Nanobody mutations at the surface of a DUF2262 domain

The nanobody covered a patch where a helix of the target lay beside several strands and loops. The helix offered mostly charged and polar side chains, and the strands mostly hydrophobic ones. The target was a DUF2262 domain-containing protein from Oscillospiraceae, possibly a single domain of it. All structures and binding effects described here were computed, and none was measured.

Target sequence: MGHFVSIRGWIECEEGDIIFIKEIMDNFCRNYTKHFIKEETKKLYQKGWQIPNEFINWSAYIFYGADIREYHTDFIKDQIIAIAASNKEIEGYFHVDDDEGNIKVSWKLYKGELIVSERK

Starting nanobody sequence: QVQLQESGGGLVQAGGSLRLSCTASGRGAIGYSMGWFRQAPGKDREFVAAIGWLGGRTDNAGSVKGRFTISRDNAKNTVYLQMNSLKPEDTAVYYCAATLLGPSRDPDGYKYWGQGTQVTVSS

Here is the predicted structure of the unmutated complex.
């Protein structure tokens, strides 16, 4: 099973949002039960999150970048959905492509929701 | 706003086969995981099978494992349930469901539902 999905993008939020977003990420690492994922694999995939330790003015940008096995992508996708739902002011955008050329989409965080659109 | 339309139900003799289809329409439909549930008269709605939005992750209820296969064609936004070796106990209305989250055995995990298609298996 060599099918991989590249997920890379950013979340724009305020500095005050960071603690709540980290709590969502930590909860998924501890309590994700939708399907079995080894603890070491969850920890590995969480390393794709990059949270800055310095902020420029009032905005914070959190990045994700990783190649995820196709059957594990919901572990990251569900986190992004939960982050969007936590604060309607959070925005973000991700490029999501598979390595077989079957899927080329964007995930946009807007007004509390994740919006999926096909890319050309 | 995703709309789901099932097709392919009908009457079949025990041991026979049917293929159900569920076509999703609406913006972003490709991003949805899909499930099949069924409900016999007087019984609770029961999980049958589910498939992730990319098609690689599938889950089947124990009662149908080895007999039913869920698959999808993302170019057509269509999910299929191939039902082989049908038994009278498989008689039910079959419902297609969709969620933006990962696939779930719990009907409450799904936001959108089709109207259902009747499958009747005669002995």

Residues are numbered sequentially along each chain, without antibody numbering. In the starting model, the binder's CDR2 reached the target's helix at Glu70, Tyr71 and Thr73 and the hydrophobic surface around Ile103. CDR1 met the target's Lys77 and Ile103, while CDR3 lay further along the helix, from Lys77 to Ile81. Each mutant was made from, and compared with, the best design so far, called the template.

The first mutant was Leu54Ala+Gly55Glu, in CDR2. The binder's Leu54 had rested against the target's Glu70 and Ile103, and Gly55 had only grazed Glu70. Following these mutations, the target was predicted to be bound far worse than by the template, and no reliable complex emerged. Alanine would give up most of leucine's hydrophobic surface, and glutamate would bring a negative charge near the target's Glu70. Either could have been responsible.

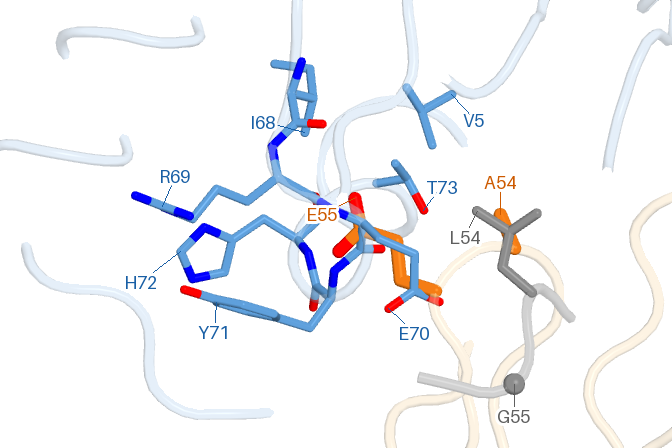
Leu54Ala+Gly55Glu laid onto the template's pose near the target's Glu70, Tyr71 and Thr73, with old side chains gray, new ones orange and target residues blue. Each close-up shows one of several predicted models, with close polar atoms joined by dashes; the text counts only contacts that most of the models share.

Leu101Pro replaced a CDR3 leucine that had lain against the target's Asp78 and Ile81. The change was predicted to be about neutral for binding, and the template was kept. Proline retained the contact with Ile81 and lost the one with Asp78, while the backbone of the binder's Gly102 gained a hydrogen bond to the target's Lys34. The loss and the gain may have offset each other.

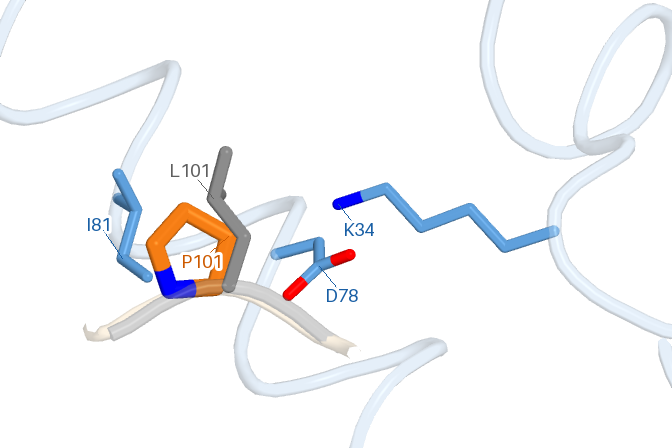
Leu101Pro with the target's Lys34, Asp78 and Ile81.

Leu54Val shortened the side chain that had touched the target's Glu70 and Ile103. With this mutation, recognition of the target was expected to deteriorate sharply, and the binder could not be placed with confidence. Valine is also hydrophobic, but it branches next to the backbone and probably could not reach as far as leucine.

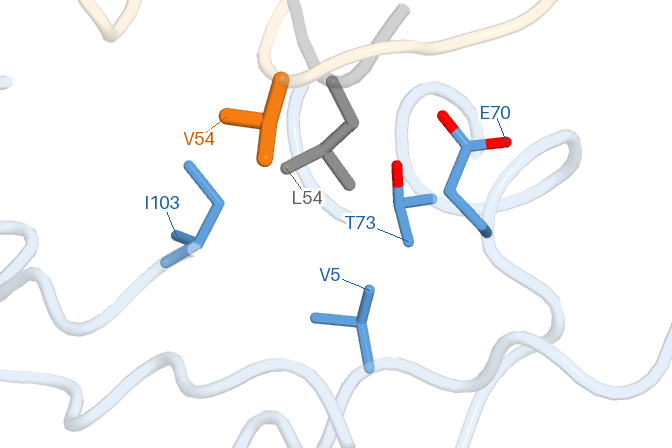
Leu54Val laid onto the template's pose, with the target's Val5, Glu70, Thr73 and Ile103.

Trp53Ile+Arg57Tyr altered two CDR2 residues. Trp53 had hydrogen-bonded to the target's Thr73 and nestled against Lys77, Val96, Ile103, Val105 and Trp107. Arg57 had hydrogen-bonded to the target's His35 and leaned on both His35 and Tyr71. The pair probably left the binder holding the target far less tightly, as the prediction gave no dependable pose. Isoleucine has neither the broad ring nor the hydrogen-bond donor of tryptophan, which made it a plausible cause, though neither mutation was tested alone.

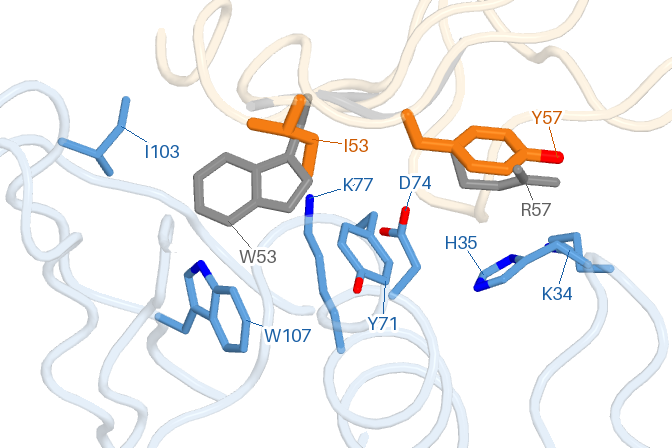
Trp53Ile+Arg57Tyr laid onto the template's pose, with the target's His35, Tyr71, Lys77, Ile103 and Trp107.

Gly56Arg added a long, positive side chain where the binder's backbone had hydrogen-bonded to the target's Glu70. Afterwards, the target was predicted to be bound far worse, with no trustworthy placement of the binder. A nearby acid might have welcomed arginine, but the loop may have needed glycine's small size or backbone freedom to make this approach.

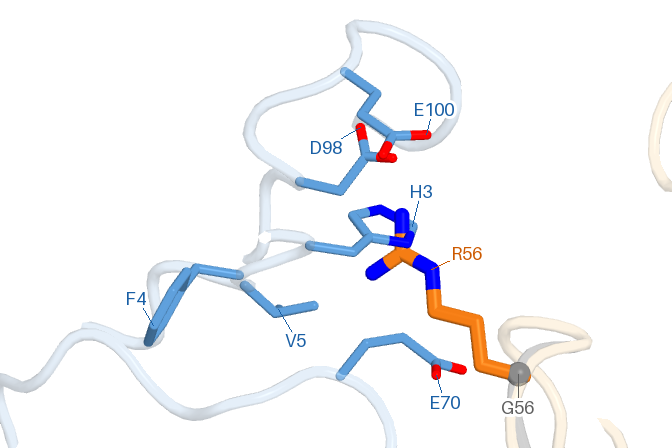
Gly56Arg laid onto the template's pose, with the target's His3, Glu70, Asp98 and Glu100.

Arg57Lys+Leu100Val changed the arginine that had met the target's His35 and Tyr71, along with a CDR3 leucine whose backbone had hydrogen-bonded to the target's Lys77. The change hurt predicted binding severely and left the pose uncertain. Lysine keeps the charge but lacks arginine's flat end, and valine could have shifted the CDR3 backbone. Their effects could not be separated.

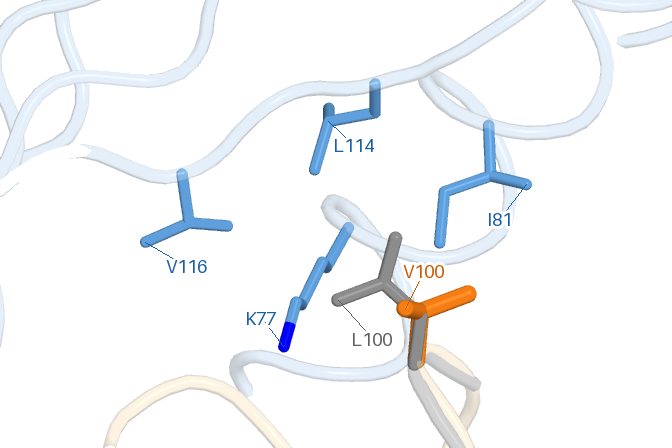
Leu100Val laid onto the template's pose, with the target's Lys77, Ile81, Leu114 and Val116.

Gly56Lys put a slimmer positive side chain on the residue whose backbone had bonded to the target's Glu70. Once it was made, modelled recognition of the target deteriorated greatly, and no convincing complex formed. Together with the arginine result, this suggested that a favorable charge could not make up for losing glycine, although small replacements went untested.

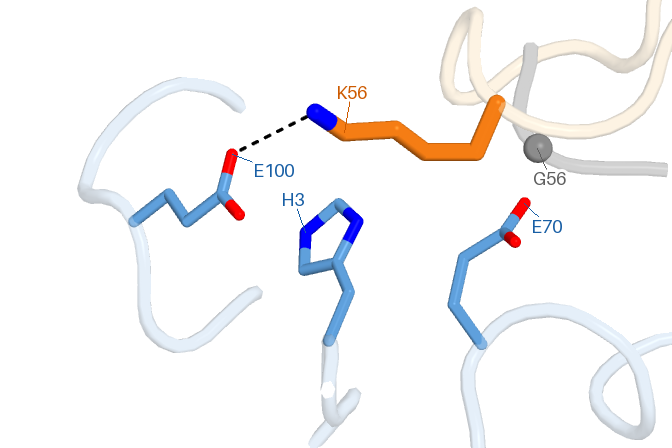
Gly56Lys with the target's His3, Glu70 and Glu100.

Arg27Phe+Leu54Val combined a mutation in CDR1, where Arg27 had made no lasting contact with the target, with valine in place of the leucine beside the target's Glu70 and Ile103. The mutant probably bound far less tightly, and its modelled position was unreliable. Leu54Val had done as much alone, so little could be learned about the phenylalanine except that it offered no rescue.

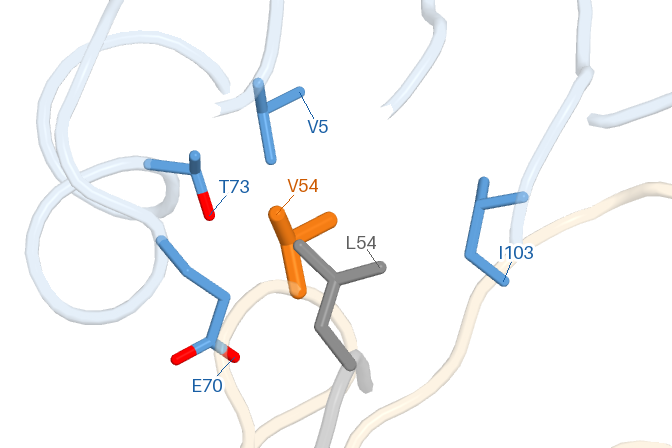
Leu54Val from this double mutant laid onto the template's pose, with the target's Val5, Glu70, Thr73 and Ile103.

Arg57Tyr+Gly102Leu replaced the arginine against the target's His35 and Tyr71 and the CDR3 glycine whose backbone had hydrogen-bonded to the target's Asp78. Following these mutations, the target was expected to be bound far worse, and the prediction settled on no clear pose. Leucine may have crowded a close approach of the backbone to the helix. However, Arg57Tyr had now appeared in two poor mutants and could also have contributed.

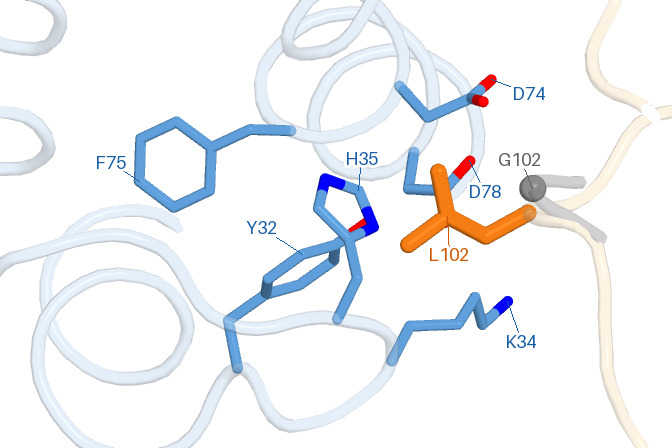
Gly102Leu laid onto the template's pose, with the target's Lys34, His35, Asp74 and Asp78.

Leu54Tyr enlarged the residue that had sat against the target's Glu70 and Ile103. The change was very damaging to predicted binding, and no credible arrangement was found. Since both valine and tyrosine had fared badly, the site appeared to select for leucine's shape, with the rigid ring probably too bulky.

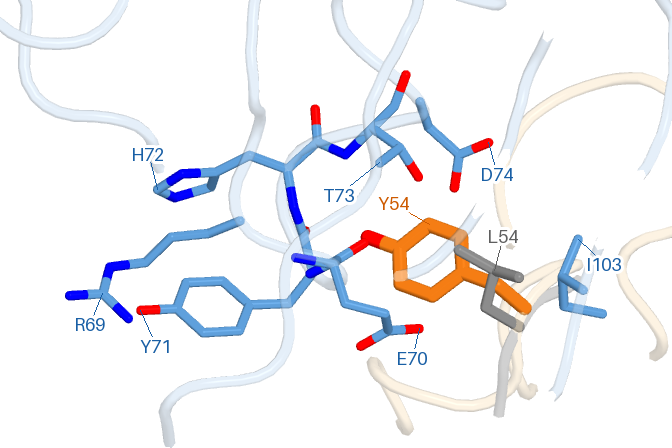
Leu54Tyr laid onto the template's pose, with the target's Glu70, Thr73, Asp74 and Ile103.

Gly31Gln gave a polar side chain to a CDR1 residue whose backbone had hydrogen-bonded to the target's Lys77. With glutamine there, recognition was predicted to deteriorate markedly, and the binder's placement became doubtful. The loop may have lain too close to the target to admit the side chain while keeping that bond.

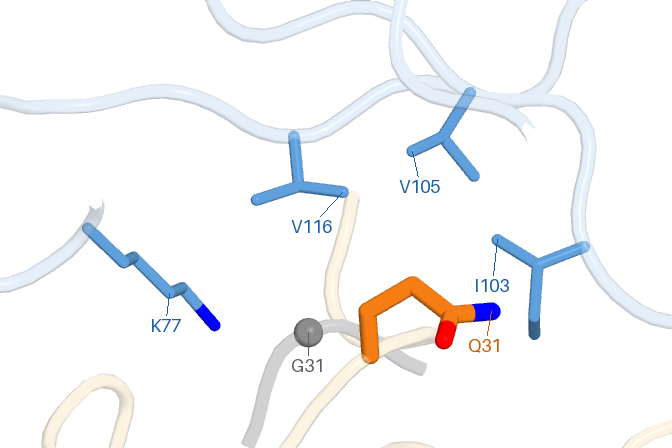
Gly31Gln with the target's Lys77, Ile103, Val105 and Val116.

Gly28Ala+Gly55Asp replaced two glycines at the rim of the interface. Gly28 had brushed the target's Val116, and Gly55 its Glu70. These mutations probably left the binder attached far less tightly, again without a reliable model. Such light contacts explained little. Repulsion from Glu70 would fit both mutants with an acid at binder position 55, as would strain in the loop, but neither acid was tried alone.

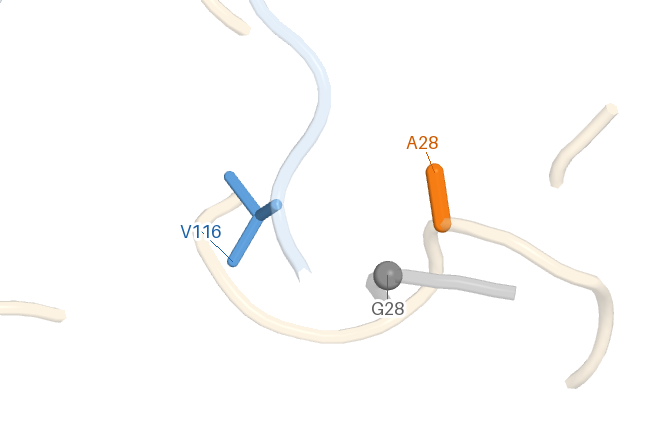
Gly28Ala laid onto the template's pose, with the target's Val116.

Arg27Tyr changed only the CDR1 arginine that had no persistent partner on the target. Following this mutation, the target was predicted to be bound far worse, with no well-defined complex. The contacts did not explain this result, though an effect on the shape of CDR1 was possible.

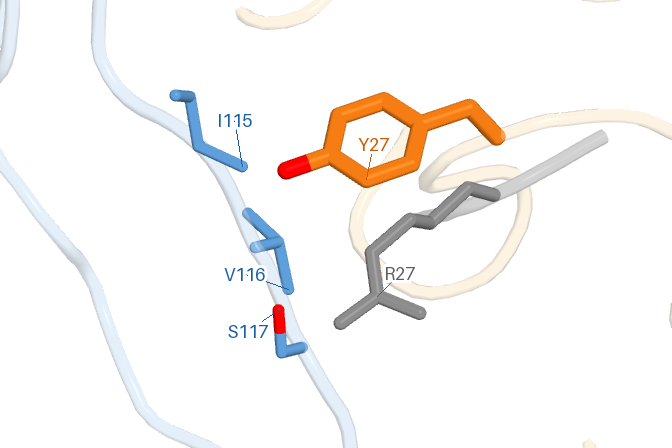
Arg27Tyr laid onto the template's pose, with the target's Ile115, Val116 and Ser117.

Arg57Leu removed the charge from the residue that had hydrogen-bonded to the target's His35 and lain against His35 and Tyr71. The change helped predicted binding, and this mutant became the template. Leucine lost the hydrogen bond but stayed against both rings. That suggested nonpolar contact mattered more here than the bond, perhaps because leucine is easier than a charged group to shield from water.

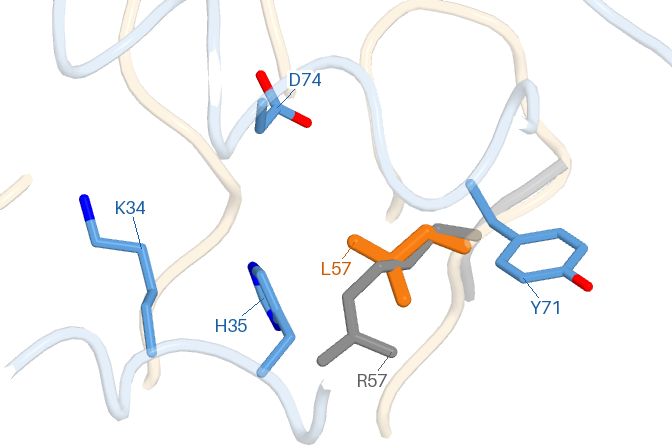
Arg57Leu with the target's Lys34, His35, Tyr71 and Asp74.

Leu101Pro+Ser104Gly was made on the template carrying Leu57. The binder's Leu101 had touched the target's Asp78 and Ile81, whereas Ser104 had made no consistent contact. With both mutations, recognition of the target was predicted to improve, and the pair was carried forward. Pro101 kept only the Ile81 contact, the Gly102 backbone again gained a hydrogen bond to the target's Lys34, and Gly104 had no steady partner. Glycine may have let CDR3 accommodate the rigid proline. Still, Ser104Gly was never tested alone, and proline had been neutral on a different template, so neither mutation could take the credit.

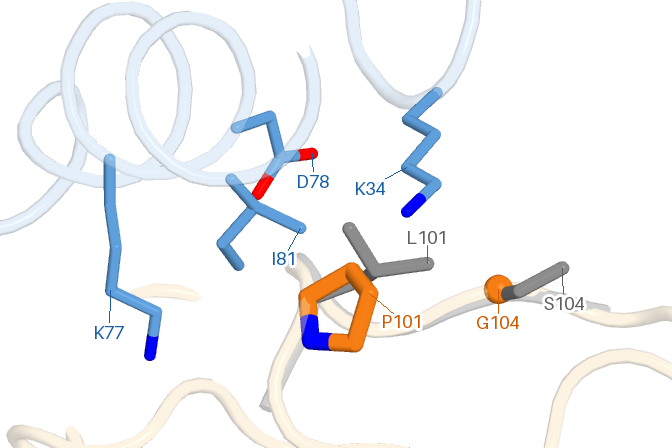
Leu101Pro+Ser104Gly with the target's Lys34, Lys77, Asp78 and Ile81.

Leu57Phe put an aromatic ring in place of the leucine resting on the target's His35 and Tyr71. In the prediction, it left the binder holding the target about as tightly, and the template was retained. Phenylalanine touched the same residues, so its added size apparently brought no advantage. Its tolerance also suggested that a ring alone had not undone the earlier Arg57Tyr mutants, leaving the hydroxyl or the accompanying mutations as candidates.

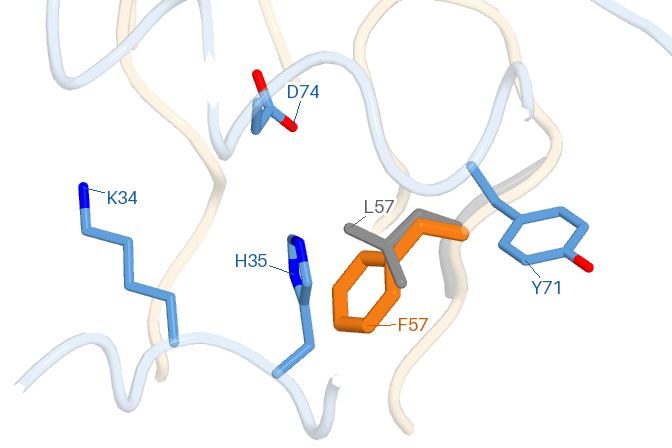
Leu57Phe with the target's Lys34, His35, Tyr71 and Asp74.

The best design overall was Arg57Leu+Leu101Pro+Ser104Gly. Its predicted binding was far better than that of the starting nanobody, though the modelled interface was only moderately confident.

Final nanobody sequence: QVQLQESGGGLVQAGGSLRLSCTASGRGAIGYSMGWFRQAPGKDREFVAAIGWLGGLTDNAGSVKGRFTISRDNAKNTVYLQMNSLKPEDTAVYYCAATLPGPGRDPDGYKYWGQGTQVTVSS

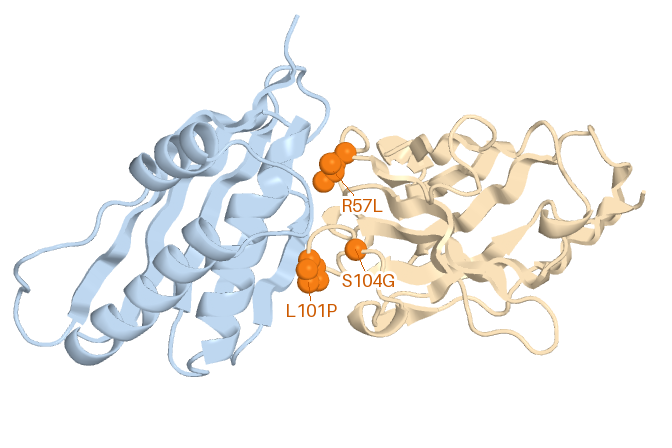
The whole final complex, with the target pale blue, the binder pale orange and the side chains that differ from the start shown as orange spheres.

For this target, the predictions favored a hydrophobic center surrounded by backbone hydrogen bonds. In the final model, the binder's Trp53 covered the target's Val96, Ile103, Val105 and Trp107 and bonded to Thr73. Binder position 54 favored leucine against the target's Glu70 and Ile103, and position 57 favored leucine or phenylalanine against His35 and Tyr71. Nonpolar binder residues extended the patch, with Ile30 on the target's Ile103 and Glu118, Leu100 on Ile81 and Leu114, and Pro101, best accompanied by Gly104, on Ile81. The target's charged residues were met by the binder's backbone: Glu70 by Gly56, Lys77 by Gly31 and Leu100, and Lys34 and Asp78 by Gly102.

The predictions argued against valine or tyrosine at binder position 54, long side chains at 31 and 56, and tyrosine at 27, despite its lack of steady contact. Replacing Trp53, Leu100, Gly28 or Gly102, or placing an acid at 55, also looked risky, but that evidence came only from double mutants.